Student: What surface does this minibinder cover on its target, a bacterial HTH crp-type domain-containing protein?

The target: MINLNLFANDTYKLLKFLYDNQIQVKEDYYVVLSQQEIADILHYSKLKTNNIMKDLRNNDFITTFNNKRGKYMITNKGYKVIEILERKY

The 90-residue starting binder: SSPIVEDFVSDLEKIGGSGEMQQILAEKFERLHRAEERARARGDKEKGAKFPMALLLIIVQASDAIDKGMPPEKAQQELLAMLDQALAQA

Modelled complex:
Amino acid sequence: MINLNLFANDTYKLLKFLYDNQIQVKEDYYVVLSQQEIADILHYSKLKTNNIMKDLRNNDFITTFNNKRGKYMITNKGYKVIEILERKY
Amino acid sequence: SSPIVEDFVSDLEKIGGSGEMQQILAEKFERLHRAEERARARGDKEKGAKFPMALLLIIVQASDAIDKGMPPEKAQQELLAMLDQALAQA
């Protein structure tokens, strides 16, 4: 069951940041930033960033690439969130 | 009717399953949307033109169920659970 309070403003902001900072390698898109680098850029605490990243991962909005730190991929479910939030209503 | 409700109804049709359940889900979704609009008009909750995160997550769930080819009855029951939870909190 998806946590209905998951997408507070900062959670969306972090997911959007990941989306905007993807790089393309062949047919794949991934983010090559550590949690500390993400925290520094967004001006979040290390704890806050870690908690948001865990929430995003546990709810299948992002995944780790080959269990390597600092390599993340946005899932199809994560892309749907971005698409719907940018849709005009 | 609201475009967001029309989009959800379209997804319900793609999911399939019981027509009676489709109508129930659509009515519950519209009720949640109206509750959000009433709360915004009163200034009680998060403000702005955006719908609440509950509506977003329900739409995402429906779209994901379609993409994964989830059995219709399972998809309908999961959406029902989400809608009931959101309405209880609204």

Tutor: It covers a hydrophobic patch formed by the target's Ile2, Leu4 and Phe7 near the N-terminus, Val81, Ile84 and Leu85 on a helix, and Tyr89 at the tail, bordered by Lys77 and Lys80. The binder's third helix supplies most of the contact, helped by the first and fourth. All structures and binding outcomes here are computed, not measured.

Student: What happens with leucine in place of Ile4, in the binder's first helix?

Tutor: The mutant scores about level with the starting design, which remains our baseline, the best design so far. Isoleucine rests against the target's Tyr89, whereas leucine finds no lasting partner and the binder shifts. That particular contact appears dispensable, at least with a similar hydrophobic residue here.

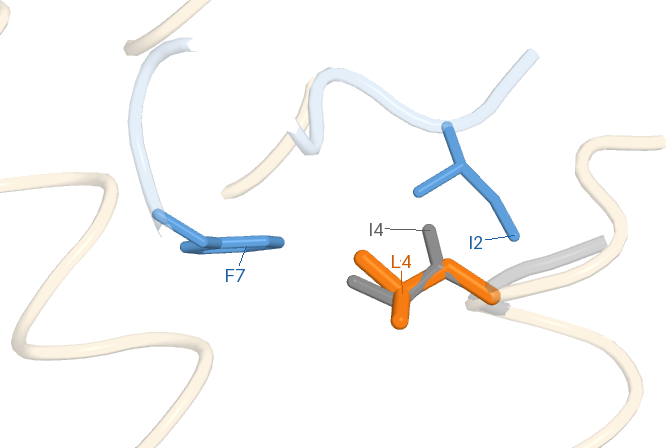
Leucine (orange) in place of Ile4 (gray), with the target's Ile2 and Phe7 in blue and the old binder laid onto the new pose. Only one of the repeated predictions is pictured each time, with dashes for its possible hydrogen bonds; the text counts only contacts that most of the models share.

Student: And alanine in place of Val60, in the third helix?

Tutor: The modelled interaction gets weaker. Valine fits against the target's Lys77, Lys80 and Val81, and with alanine the binder cannot be placed reliably. A lone methyl group probably leaves that space underfilled.

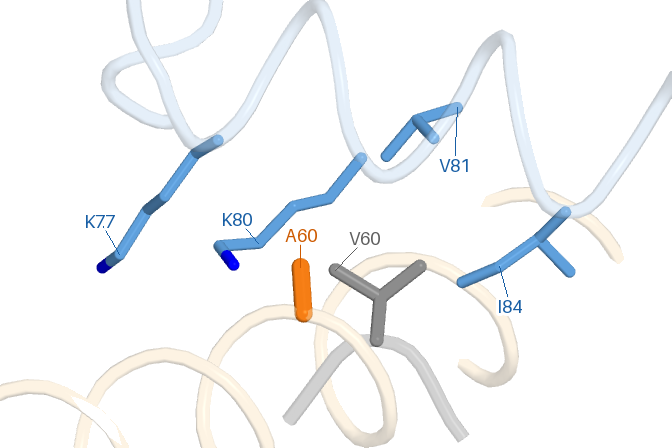
Alanine in place of Val60, with the target's Lys77, Lys80, Val81 and Ile84.

Student: What about isoleucine in place of Met82, in the fourth helix?

Tutor: It underperforms in silico. Methionine lies against the target's Ile2, while the mutant's position is uncertain. Both side chains are hydrophobic, so methionine's reach and flexibility may be what matters.

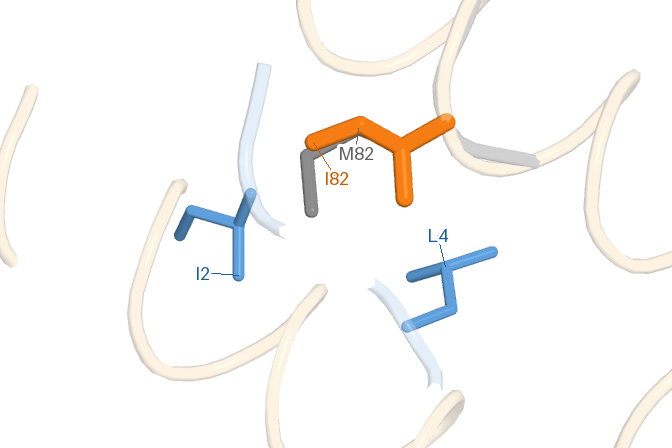
Isoleucine in place of Met82, overlaid on the earlier pose beside the target's Ile2 and Leu4.

Student: How does threonine fare in place of Met53, in the third helix?

Tutor: This swap is predicted to improve binding and enters the baseline. Threonine keeps methionine's contact with the target's Phe7 and adds Asn5. A small, partly polar side chain may suit a spot where an aromatic ring neighbours an amide.

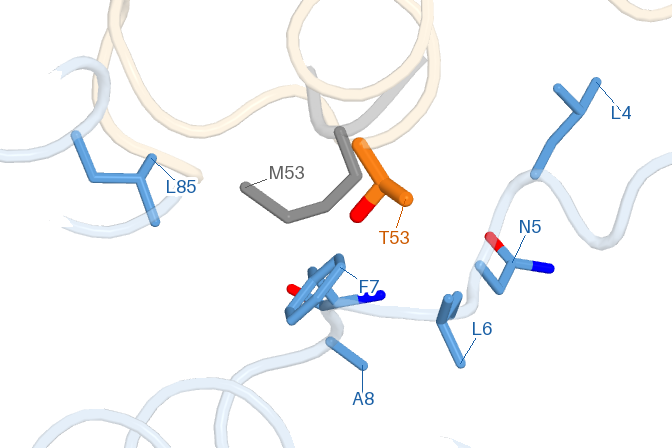
Threonine in place of Met53, with the target's Leu4, Asn5 and Phe7.

Student: With Thr53 carried forward, what does methionine do in place of Leu57, one turn along?

Tutor: Predicted binding is essentially unchanged, so leucine stays. Leucine touches the target's Ile2, Leu4 and Phe7, and methionine trades Ile2 for Phe61. The hydrogen bond from binder Ser63 to target Lys80 also disappears, so gains and losses may cancel.

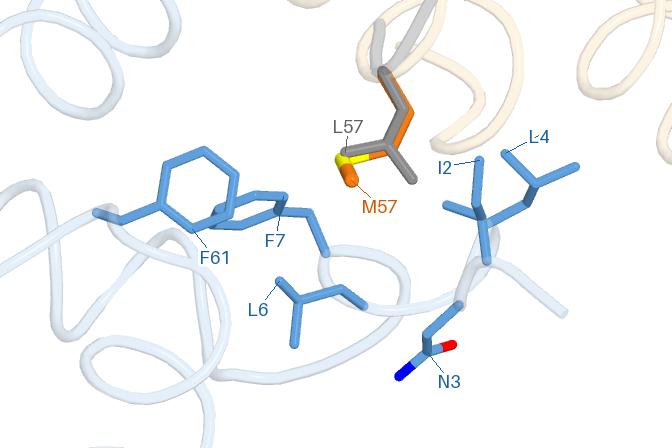
Methionine in place of Leu57, with the target's Ile2, Leu4, Phe7 and Phe61.

Student: Suppose the first helix has tryptophan in place of Pro3 and asparagine in place of Ile4?

Tutor: That mutant scores below the baseline. Both original residues lean on the target's Tyr89. Tryptophan meets target Ile84 instead, asparagine has no consistent contact, and binder Asp7 loses its hydrogen bond to Tyr89. Releasing the target's tail is a plausible cause, though neither swap can be blamed alone.

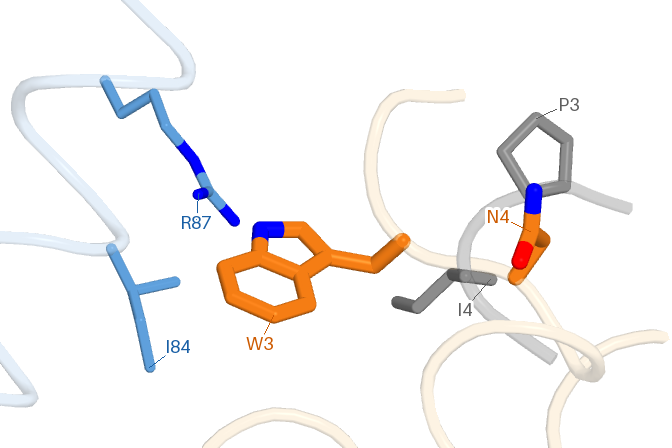
Tryptophan and asparagine in place of Pro3 and Ile4, with the target's Ile84 and Arg87 and the old binder laid onto the new pose.

Student: And valine in place of the binder's Leu57?

Tutor: The modelled interaction gets much weaker. Leucine's fit against the target's Ile2, Leu4 and Phe7 gives way to an uncertain placement. Since methionine is tolerated, this position seems to need length as well as hydrophobicity. Valine also branches close to the backbone, which suits helices less well.

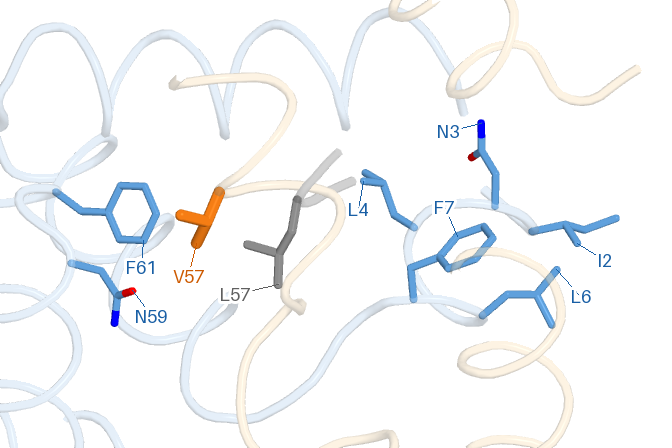
Valine in place of Leu57, with the target's Ile2, Leu4, Phe7 and Phe61.

Student: What comes of aspartate in place of the binder's Val60?

Tutor: It is predicted to impair binding severely, and no dependable arrangement emerges. The target's Lys77 and Lys80 might seem to invite an acid, but lysines also have long hydrocarbon stems, and valine touches target Val81 too. Burying a charge there is probably costly.

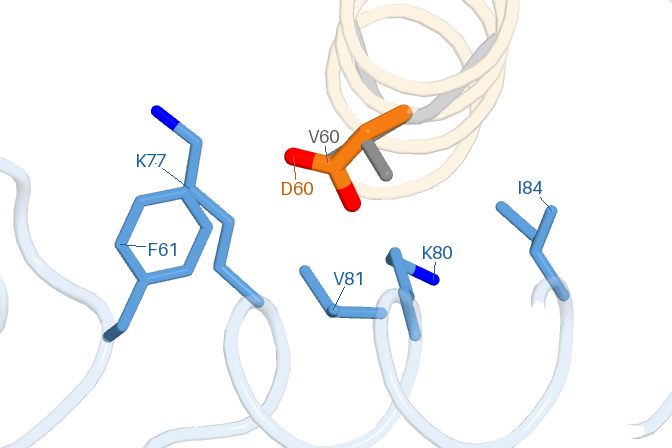
Aspartate in place of Val60, overlaid on the earlier pose beside the target's Lys77, Lys80 and Val81.

Student: How about glutamate in place of Ala86, in the fourth helix?

Tutor: The mutant is predicted to bind more weakly. Alanine only grazes the target's Leu4, and glutamate holds no contact. The binder shifts, separating its Thr53, Leu56 and Leu57 from the target's Phe7, Val81 and Leu4, respectively. A larger, charged residue at the margin apparently disturbs the central packing.

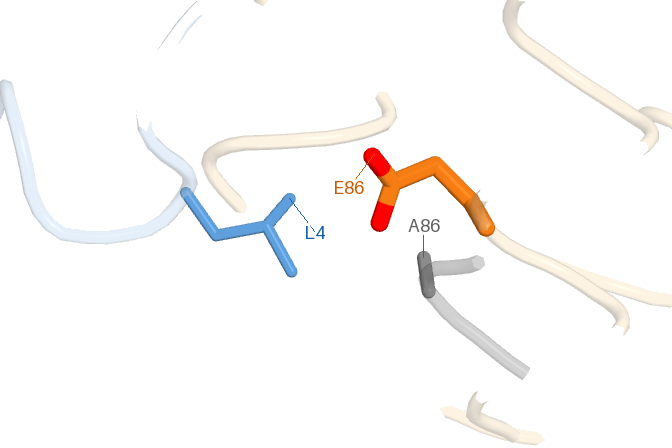
Glutamate in place of Ala86, with the target's Leu4.

Student: What does alanine do in place of Asp7, in the first helix?

Tutor: It scores far below the baseline. Aspartate forms a salt bridge with the target's Arg87 and a hydrogen bond to Tyr89. Alanine's side chain can do neither, and the binder's position becomes doubtful, suggesting that these polar links anchor it.

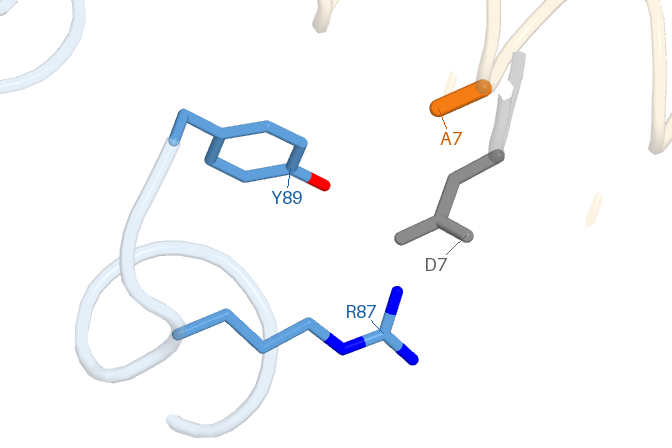
Alanine in place of Asp7, with the target's Arg87 and Tyr89.

Student: And phenylalanine in place of Val60, together with methionine in place of Gln85 in the fourth helix?

Tutor: The pair underperforms badly in silico. In the baseline, valine sits against the target's helix and glutamine against its Met1 and Leu4, but the mutant yields no trustworthy complex. The ring may be too bulky for valine's space, although the swaps' effects cannot be separated.

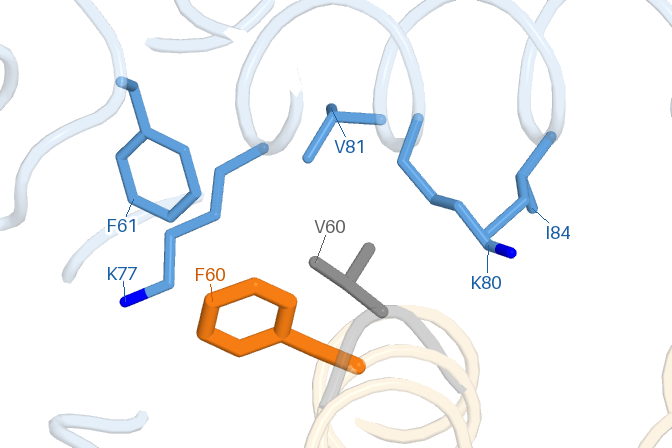
Phenylalanine in place of Val60, with the target's Phe61, Lys77, Lys80 and Val81.

Student: What about leucine in place of Lys50, in the third helix?

Tutor: The swap is predicted to impair binding. Lysine just brushes the target's Leu85 and Arg87, while leucine settles against its Leu4. Meanwhile binder Leu57 loses that same Leu4, and binder Phe51 loses target Leu85. The new contact seems to come at the expense of existing ones.

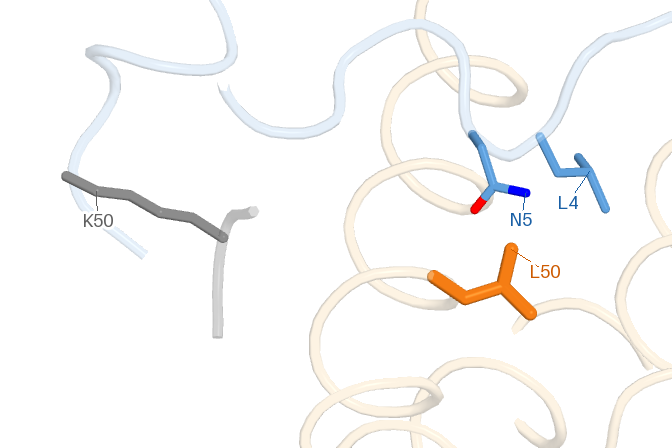
Leucine in place of Lys50, with the target's Leu4 and Asn5 and the old binder laid onto the new pose.

Student: And lysine in place of the binder's Ile4?

Tutor: That mutant is predicted to bind far more weakly. Isoleucine touches the target's Tyr89, and with lysine no clear binding position is found. Leucine gives up that contact harmlessly, so the trouble is more likely a charge where hydrophobicity is preferred. The asparagine-containing mutant is consistent with that preference.

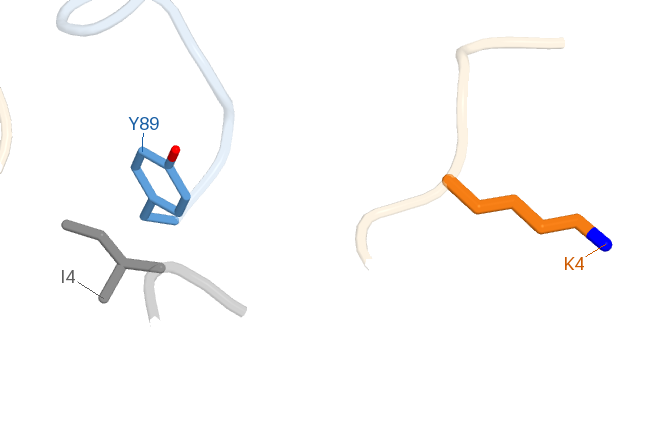
Lysine in place of Ile4, overlaid on the earlier pose beside the target's Tyr89.

Student: What happens with lysine in place of Leu56, in the third helix?

Tutor: The modelled interaction gets much stronger, making this the new baseline. Leucine contacts the target's Phe7, Val81, Ile84 and Leu85. Lysine runs along Ile84, Leu85 and Tyr89 and hydrogen-bonds to the target's backbone at Leu85 and Arg87. Its stem probably stands in for leucine while its amino group reaches carbonyl oxygens.

The binder also shifts. Its Asp7, Val60 and Gln61 gain packing against the target's Tyr89, Ile2 and Met1, respectively, while its Phe51 leaves target Leu85 and its Val60 leaves target Lys77.

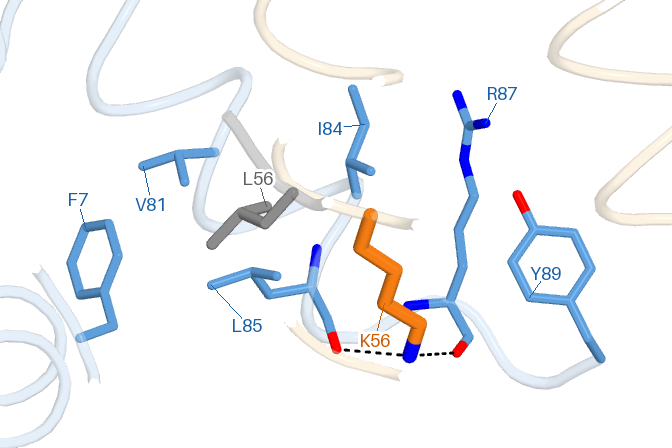
Lysine in place of Leu56, with the target's Ile84, Leu85, Arg87 and Tyr89.

Student: On that baseline, what about glutamine in place of Asp7 plus tryptophan in place of Gln61?

Tutor: This mutant scores far below it and cannot be positioned with confidence. Glutamine lacks the charge for aspartate's salt bridge to target Arg87. Tryptophan replaces a third-helix residue that nestles against the target's Met1 and Ile2 and hydrogen-bonds to the Ile2 backbone. Either change, or both, could be responsible.

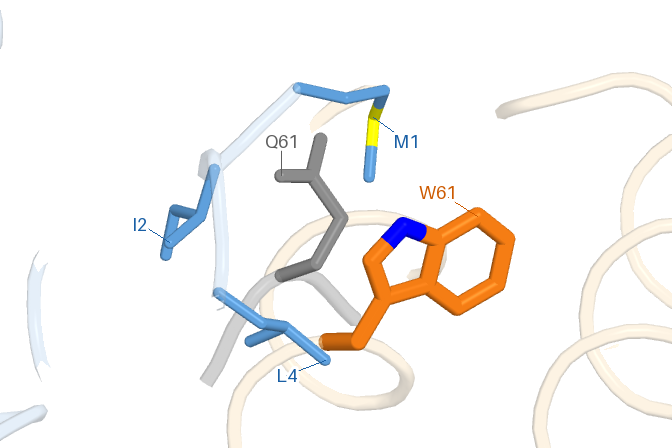
Tryptophan in place of Gln61, with the target's Met1, Ile2 and Leu4.

Student: And leucine in place of Pro52, with glutamate in place of Gln85?

Tutor: The pair outperforms the baseline in silico, and both swaps are kept. The contacts do not explain why: binder position 52 has no regular partner before or after, and position 85 touches target Leu4 either way. Removing proline might steady the third helix, but neither swap is tested alone.

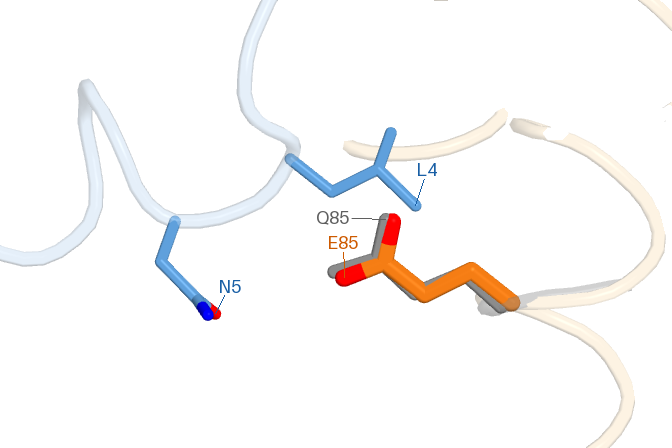
Glutamate in place of Gln85, with the target's Leu4 and Asn5.

Student: How does tyrosine fare in place of the binder's Asp7?

Tutor: It is predicted to impair binding greatly. Tyrosine lies against the target's Arg87 but loses the salt bridge and the contacts with Tyr89, including the hydrogen bond. Binder Pro3 also leaves Tyr89, though binder Leu57 gains target Leu85. As with alanine and the glutamine-containing mutant, the missing carboxylate is a likely cause.

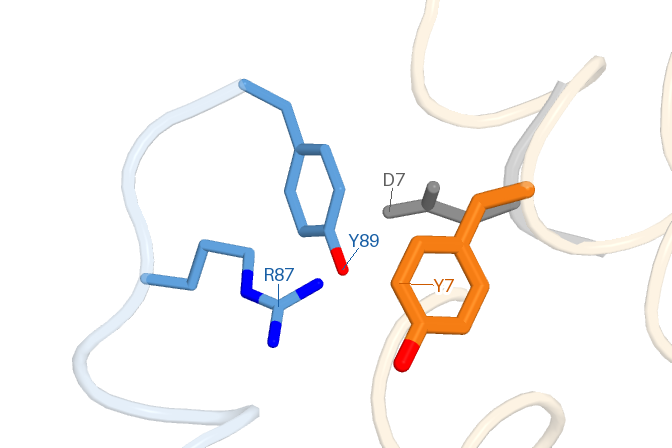
Tyrosine in place of Asp7, with the target's Arg87 and Tyr89.

Student: What about lysine in place of Ile58, in the third helix?

Tutor: The modelled interaction gets far weaker, with no reliable placement. Isoleucine only skims the target's Leu4, so direct contact explains little. It may support the binder's own core, where a charge would be disruptive.

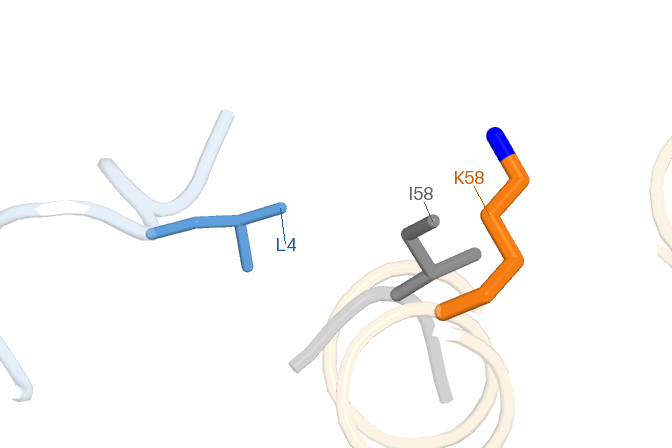
Lysine in place of Ile58, with the target's Leu4.

Student: Which design comes out best overall?

Tutor: The one carrying Leu52, Thr53, Lys56 and Glu85. It is predicted to bind much more tightly than the starting binder, with a confidently modelled interface.

Its sequence: SSPIVEDFVSDLEKIGGSGEMQQILAEKFERLHRAEERARARGDKEKGAKFLTALKLIIVQASDAIDKGMPPEKAQQELLAMLDEALAQA

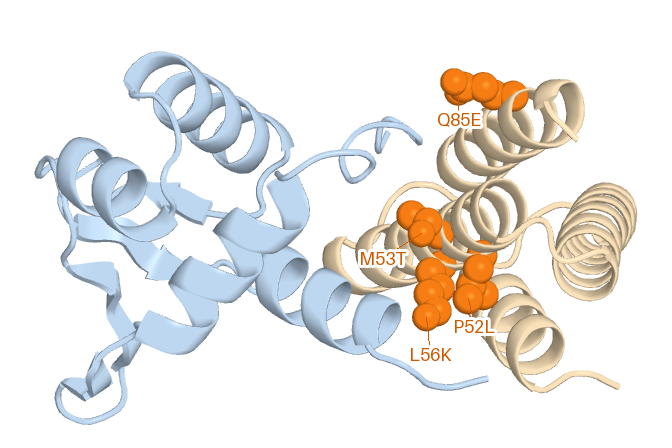
The final complex, with the target pale blue, the binder pale orange and the side chains that differ from the start as orange spheres.

Student: So what does this target want from a binder?

Tutor: The predictions favor a closely fitted hydrophobic centre with polar anchors on the target's tail. Binder Asp7 supplies a carboxylate for the target's Arg87 and Tyr89, and binder Lys56 combines packing with hydrogen bonds to the target's backbone. Against the target's N-terminal patch, they favor leucine or methionine at binder position 57, methionine at 82 and threonine at 53. Valine is preferred at 60, and isoleucine or leucine at 4. Leu52 and Glu85 are supported only as a pair.

The final model also links the binder's Gln61 to the target's Ile2 backbone, and its Asp64, Asp67 and Lys68 to the target's Lys77, Lys80 and Asp60, though no mutant isolates their worth.

The predictions argue against removing the acid at binder position 7, shortening 57 or 60, and putting lysine at 4 or 58, an acid at 60 or 86, or leucine at 50. Charge near the hydrophobic patch seems to pay when the side chain can cross it and reach a polar partner.